# A nanobody on the strand face of a Streptomyces DUF4982 protein

The surface covered by the binder was a set of strands rich in leucine, valine and threonine, with an aspartate among them. Its bordering loops presented arginines and prolines at one edge, and another aspartate beside a glycine at another. It belonged to a DUF4982 domain-containing protein from Streptomyces, and the binder was a nanobody. All complexes described here were modelled, and every binding outcome is a prediction drawn from those models rather than a measurement.

Target sequence, possibly one domain of the protein: MGPRHHFHLDARGHSVTVNVEGRRRGAVELLIDGKETGRADLRGRRPLLLCGELPTDPPVTVTVDVTLEPGAPRCVAVIDGAATPMPARPF

Starting nanobody: QVQLQESGGGLVQPGGSLRLSCAASGSSISNIIGGWYRQAPGKQRELVAAINVYDSTVYADSVKGRFTISRDNAKNTVYLQMNSLKPEDTAVYYCTAYDHTTGKYYWGQGTQVTVSS

Predicted complex (target, then binder):
Amino acid sequence: MGPRHHFHLDARGHSVTVNVEGRRRGAVELLIDGKETGRADLRGRRPLLLCGELPTDPPVTVTVDVTLEPGAPRCVAVIDGAATPMPARPF
Amino acid sequence: QVQLQESGGGLVQPGGSLRLSCAASGSSISNIIGGWYRQAPGKQRELVAAINVYDSTVYADSVKGRFTISRDNAKNTVYLQMNSLKPEDTAVYYCTAYDHTTGKYYWGQGTQVTVSS
Repeated sequence: MGPRHHFHLDARGHSVTVNVEGRRRGAVELLIDGKETGRADLRGRRPLLLCGELPTDPPVTVTVDVTLEPGAPRCVAVIDGAATPMPARPF
Repeated sequence: QVQLQESGGGLVQPGGSLRLSCAASGSSISNIIGGWYRQAPGKQRELVAAINVYDSTVYADSVKGRFTISRDNAKNTVYLQMNSLKPEDTAVYYCTAYDHTTGKYYWGQGTQVTVSS
């Protein structure tokens, strides 16, 4: 089991979670309200975009940009044209 | 300051194609995430596509397989190629950019796309 990182914020009354599992061959998962809505395999250490939907009325897209290097992974959420760094959280 | 200028909108028949351009000034797009949003009359603004500095892309489900976002760093421009257009794609399309180095987010003025018989 490789390194794991967990990022979280609340937006528009919903939880947004990004899990980074493993290193070069692991995965990044996007969860909305605890349900996986996006997943990408890690390919090297390149930054990744994922998107999901906040179940608001009407629904709003969340885009996350996951930067893996240098250092520990970092994550920025973009919701309706506003960008917010996502804090790292303990598991 | 980053300024974004969209172009390439217009009237097109269903099934047609358009290519939108978003020219950036005031900063190199090699440092920014580019994106496109759209807003139809009476509807909430929605994400269409985004691209990061390493060419990772995301698309709204409604446009996957029909639209392609890309960028050209030499021209400091982000593009949206729109194929197989439908009347439901009628909207004002806005270019956006997020600059990772400053943390600032920018919007263009918008370009109208109308898909009609």

Numbering runs sequentially along each chain and follows no antibody scheme. At the start, the nanobody's CDR2 lay along target residues P47 to C51, and its CDR3 lay over V76, V78, G81 and A83. Its framework also took part, notably through a salt bridge from R45 to the target's D80. Each round made substitutions in the working design, the best one so far, and was judged against it.

## Around the target's D65

Round 1 made H100L in CDR3, where the histidine only grazed the target's D65. The substitution was predicted to be neutral and was not kept. Leucine made no lasting contact with the target, so it apparently traded one marginal side chain for another.

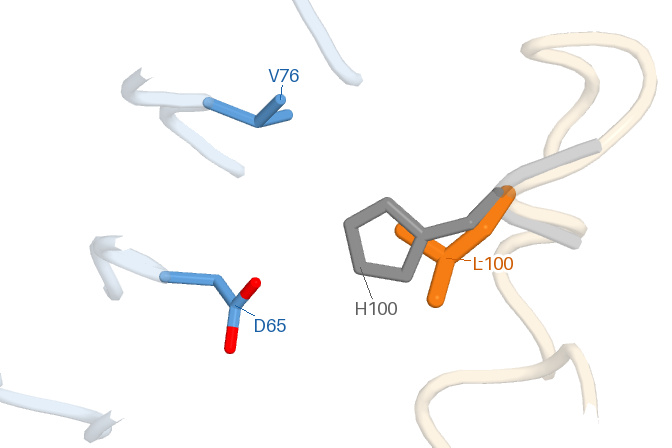
H100L near target D65 and V76, with the old side chain in gray, the new one in orange and the target's residues in blue. Only one of the repeated predictions is pictured each time, with dashes for its possible hydrogen bonds; the discussion ignores those that don't recur across predictions.

Round 2 tested N52V in CDR2. The asparagine rested against the target's L49 and hydrogen-bonded to its D65. Valine was predicted to diminish binding, and the asparagine stayed. The variant could not be placed reliably on the target. Valine is close to asparagine in size but has no amide, so it may have left the carboxylate without a needed partner.

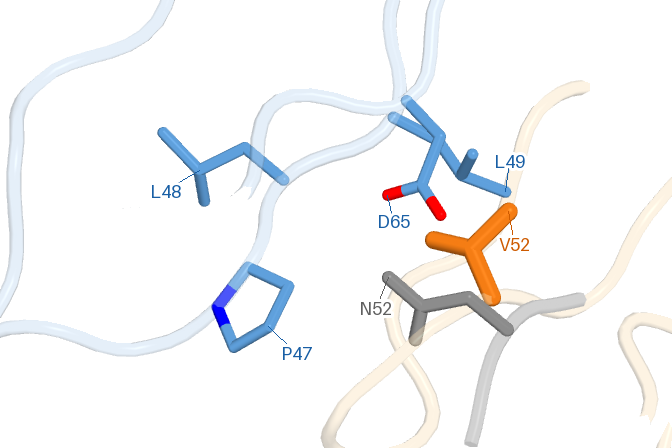
N52V, laid onto the earlier design's pose, with target P47, L48, L49 and D65.

## CDR2 and the arginine-bearing loop

Round 3 combined S56F + Y105Q. In CDR2, S56 touched the target's L49 and hydrogen-bonded to its backbone, while Y105 in CDR3 covered target V78 and G81. Predicted binding was essentially unchanged, and neither substitution was retained. The phenylalanine leaned on target L48, and the glutamine formed hydrogen bonds to the backbone of G81 and A83. One site had swapped polar contact for nonpolar and the other the reverse, so their effects may have been small or may have cancelled.

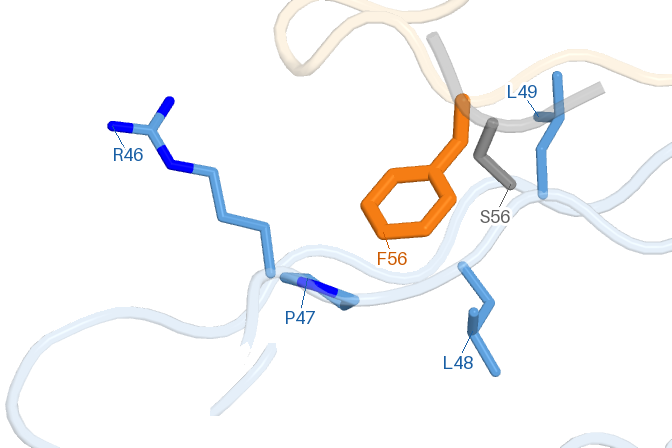
S56F beside target R46, P47, L48 and L49.

Round 4 enlarged a CDR2 aromatic with Y54W, at a position where tyrosine lay against the target's P47. The variant was about level by the score, so tyrosine remained. Tryptophan reached target R46 as well as P47, and the binder's N52 gained a hydrogen bond to the P47 backbone. More contact along this loop did not seem to be worth much.

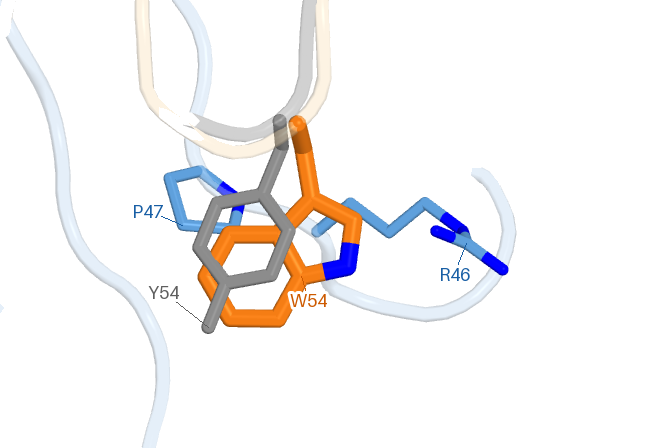
Y54W with target R46 and P47.

## CDR1 and CDR2

Round 5 introduced I32W in CDR1, where the isoleucine had no consistent contact with the target. The substitution was predicted to boost binding and entered the working design. The tryptophan also stayed clear of the target, although the binder's Y54 now met target R46. An effect on loop shape was possible, but the contacts did not explain the gain.

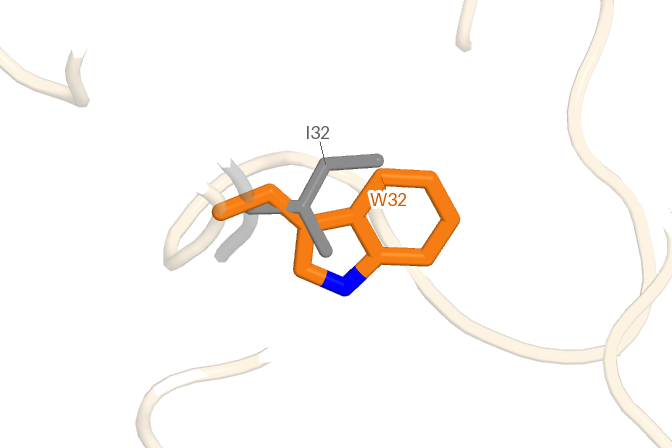
I32W, with no target residue close enough to be drawn.

Round 6 turned to V58K. This CDR2 valine sat against the target strand formed by L49, L50 and C51. Lysine was predicted to be strongly deleterious and was rejected. No dependable binding arrangement emerged for the variant. A long, charged side chain was probably a poor match for a nonpolar patch, where it would give up water without finding an opposite charge.

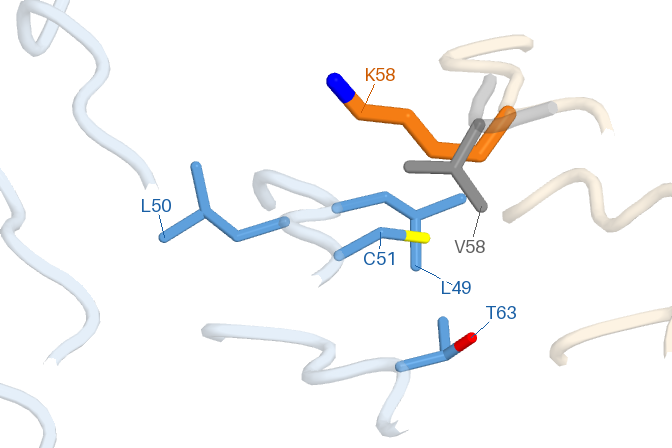
V58K with target L49, L50, C51 and T63.

In round 7, V53S replaced a CDR2 valine that just brushed the target's P47. The change was computed to be favorable and was carried forward. Serine made no persistent target contact, but the binder's H100 now rested on target V76. A small polar residue may have suited the turn of the loop better, though any such benefit was indirect.

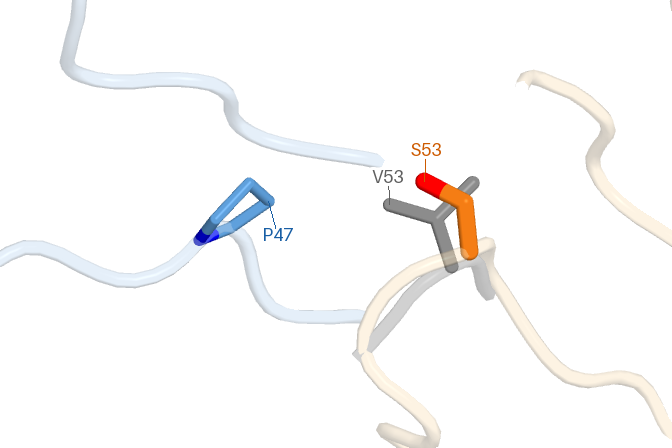
V53S near target P47.

## The rim of the interface

Round 8 paired S56E + Y105T. By then S56 touched target L48 and L49 and retained its hydrogen bond to the L49 backbone, while Y105 covered V78, G81 and A83. The pair was predicted to bind better, and both substitutions joined the working design. The glutamate formed a salt bridge with the target's R43. The threonine only skimmed G81 and A83, and the binder's W107 lost a hydrogen bond to the G81 backbone. Charge pairing was a plausible source of the gain, but this round could not divide the credit.

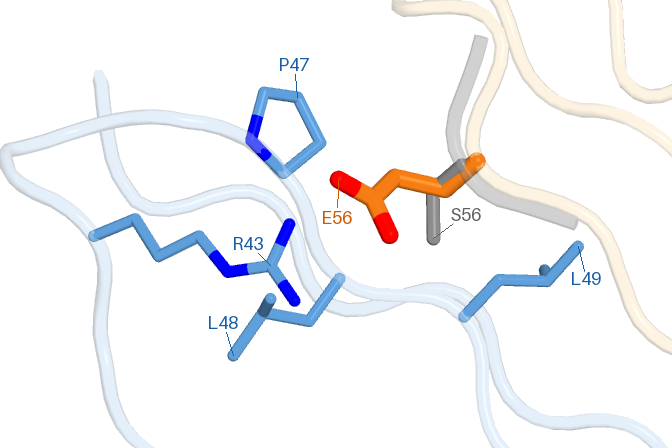
S56E with target R43, P47, L48 and L49.

Round 9 made G103A at a CDR3 position with no regular target contact. The effect on predicted binding was negligible, and glycine was kept. Alanine likewise stayed off the target, suggesting that the loop had room for a methyl group but no use for it.

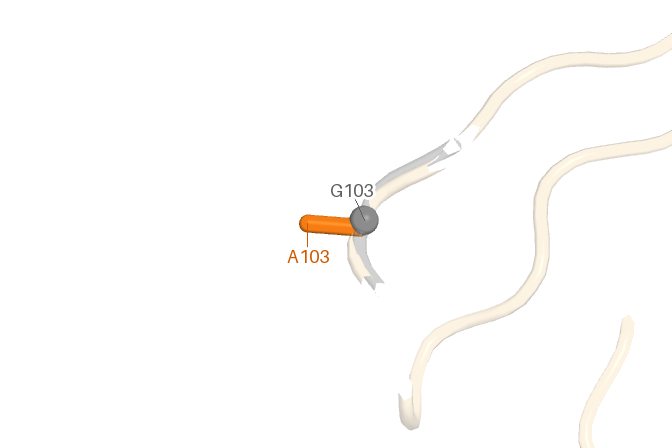
G103A, with no target residue near enough to appear.

Round 10 tried E56F, replacing the glutamate that paired with target R43. The variant was inferior by the score and was set aside. Phenylalanine settled against target P47 and L48, but those contacts apparently could not make up for the salt bridge. Because only position 56 changed, this comparison supported a contribution from the glutamate itself.

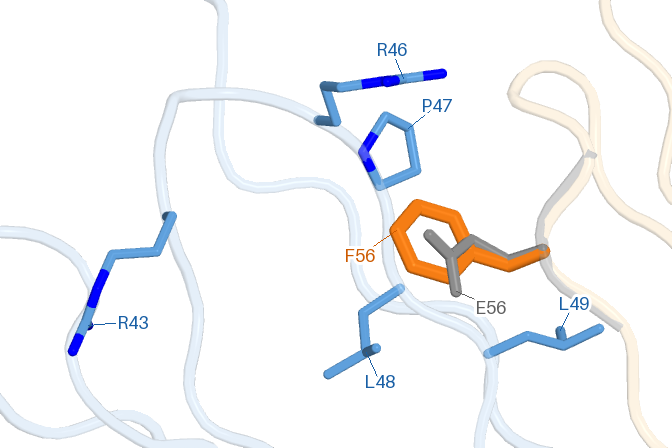
E56F with target R43, R46, P47, L48 and L49.

Round 11 removed a side chain with Y54G, where the tyrosine lay across target R46 and P47. The removal was predicted to be beneficial and was adopted. Glycine kept only faint contact with those residues, and in later models the binder's E56 paired with R46 as well as R43. Losing the ring may have opened access to the arginine, or glycine may have allowed an easier turn in CDR2.

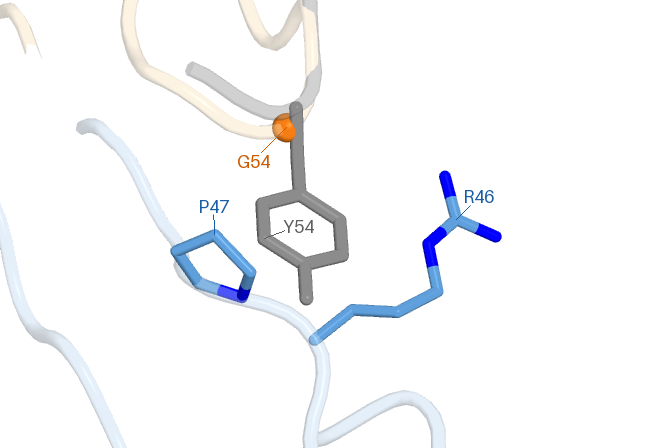
Y54G beside target R46 and P47.

## The middle of the strand face

Round 12 placed an aromatic ring in CDR2 with N52F. The asparagine still touched target L49 and hydrogen-bonded to D65. This variant was predicted to bind far worse and was discarded. Phenylalanine contacted target L49, T63, D65 and V78, and the nanobody shifted. Its S53 picked up P47 and hydrogen bonds to D65, but the framework let go: Y37 and R45 lost target D80, and Q44 lost P58. The ring seemed to fit only at the expense of the wider interface.

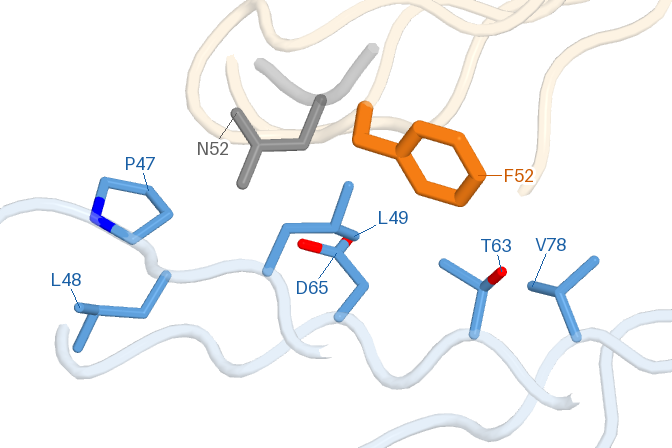
N52F with target P47, L48, L49, T63, D65 and V78.

Round 13 shortened a CDR3 side chain with Y98V, where the tyrosine spanned target V76 and A83. The substitution was computed to be unfavorable, so Y98 stayed. Valine reached only A83, and the binder's I33 also lost contact with V76. The binder's T105 gained contact with G81 and a hydrogen bond to its backbone, but that apparently did not repay the reduced cover over the nonpolar patch.

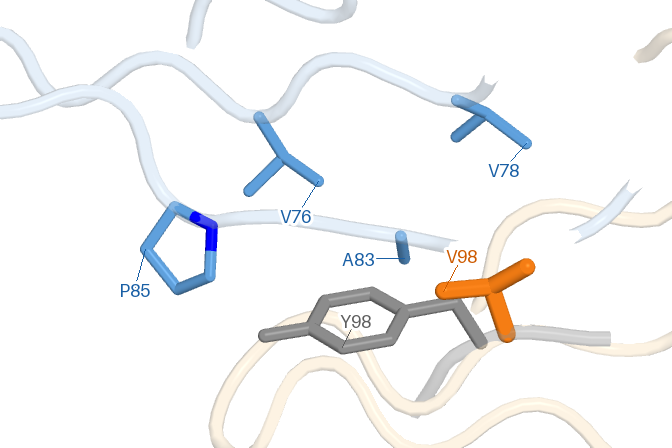
Y98V with target V76, V78, A83 and P85.

Round 14 examined N52I, again replacing the amide that lay by target L49 and bonded to D65. Isoleucine was predicted to diminish binding sharply and was not adopted. The modelling gave no trustworthy placement for it. Valine, phenylalanine and isoleucine differed in size and shape but all lacked a hydrogen-bonding side chain, which pointed to polarity as a requirement here.

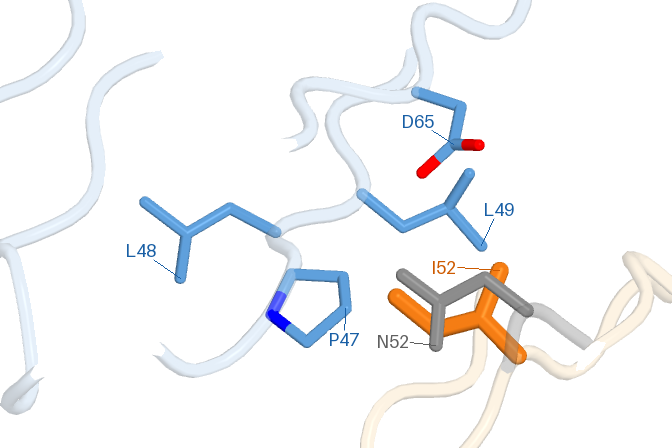
N52I with target P47, L48, L49 and D65.

Round 15 changed CDR3 with Y98K + H100I. Y98 covered target V76 and A83, and H100 now both touched V76 and hydrogen-bonded to D65. The pair was far inferior by the score, and both substitutions were dropped. The variant's position on the target was uncertain. A charge over the nonpolar patch and the loss of a partner for D65 could each have hurt. The neutral H100L result did not settle the matter, since the histidine had been much less engaged then.

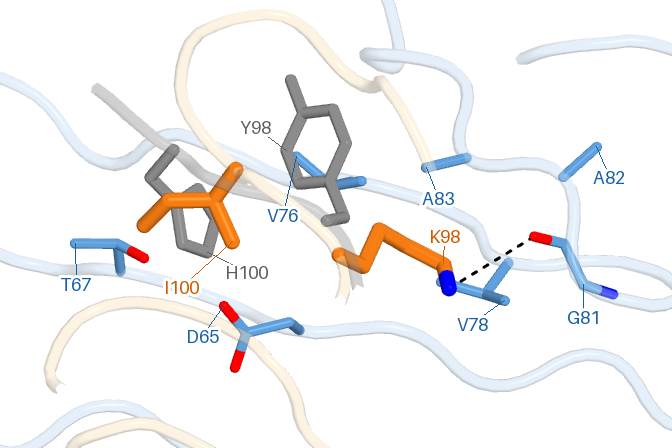
Y98K + H100I with target D65, T67, V76, V78, G81 and A83.

## From the loop back to the strands

Round 16 made G54F, at the CDR2 glycine that lightly touched target R46 and P47. Phenylalanine was predicted to be deleterious, and glycine was retained. The ring lay against both residues, much as tyrosine and tryptophan had. The preference for glycine therefore seemed to reflect space or backbone freedom, and not a flaw peculiar to tyrosine.

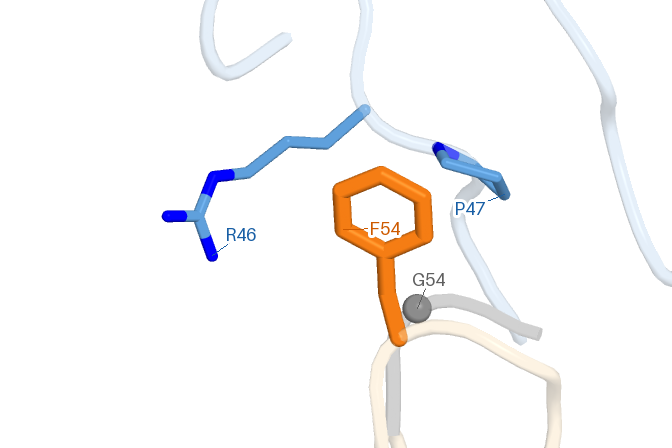
G54F with target R46 and P47.

Round 17 combined E56G + Y98T. The glutamate formed salt bridges with target R43 and R46, and the tyrosine covered V76 and A83. The combination was predicted to bind worse and was not kept. Glycine merely grazed target L49, as threonine did A83. The binder's I33 lost V76, and H100 lost its bond to D65, while N52 and T105 gained hydrogen bonds to the backbone of target P47 and G81, respectively. The result agreed with the single substitutions at 56 and 98, but could not be assigned to either site.

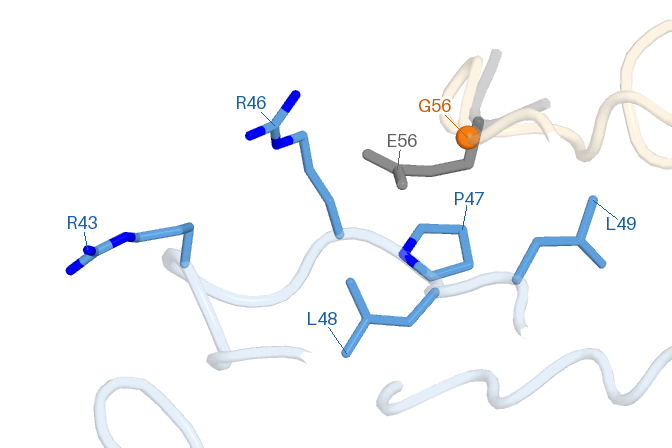
E56G with target R43, R46, P47, L48 and L49.

Round 18 tested I33L in CDR1, where isoleucine touched target D65 and V76. The change was predicted to be neutral, and isoleucine remained. Leucine kept D65 and met L49 in place of V76, apparently an even exchange of nonpolar neighbors.

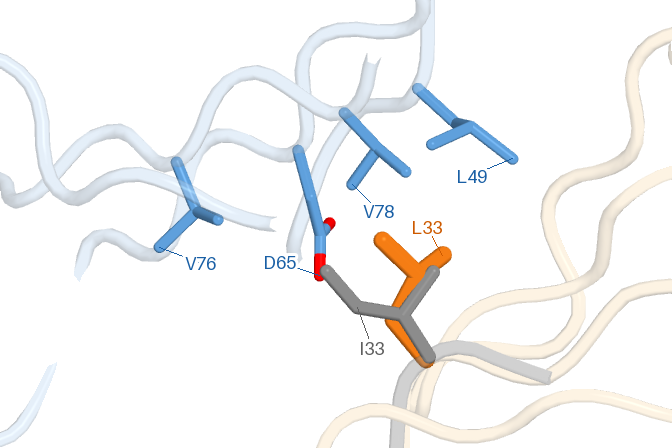
I33L with target L49, D65, V76 and V78.

## What the target wants from a binder

The best design overall carried I32W + V53S + Y54G + S56E + Y105T. Its interface was modelled with confidence, and it was predicted to bind far better than the starting nanobody.

Final nanobody: QVQLQESGGGLVQPGGSLRLSCAASGSSISNWIGGWYRQAPGKQRELVAAINSGDETVYADSVKGRFTISRDNAKNTVYLQMNSLKPEDTAVYYCTAYDHTTGKTYWGQGTQVTVSS

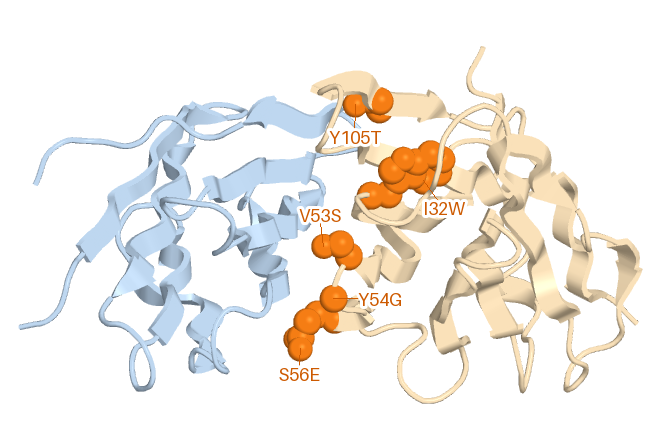
The whole final complex, with the target in pale blue, the binder in pale orange and the side chains that differ from the start as orange spheres.

The predictions favored a small hydrogen-bonding residue, asparagine, at binder position 52 facing the target's D65. They favored valine at 58 against L49 to C51, a broad aromatic at 98 over V76 and A83, and glutamate at 56 within reach of R43 and R46. H100 also bonded to D65, although its separate worth was not established, and either isoleucine or leucine served at 33. Framework residues Y37, Q44, R45, L47 and W107 completed the interface, including the salt bridge to target D80, but were never varied.

Away from these anchors, the predictions favored glycine at 54, serine at 53 and tryptophan at 32, none of which made substantial contact with the target. They argued against nonpolar side chains at 52, lysine at 58, a smaller residue at 98 and aromatic rings at 54 or in place of E56. On this surface, matching each patch's chemistry while preserving the overall pose appeared to matter more than adding contact.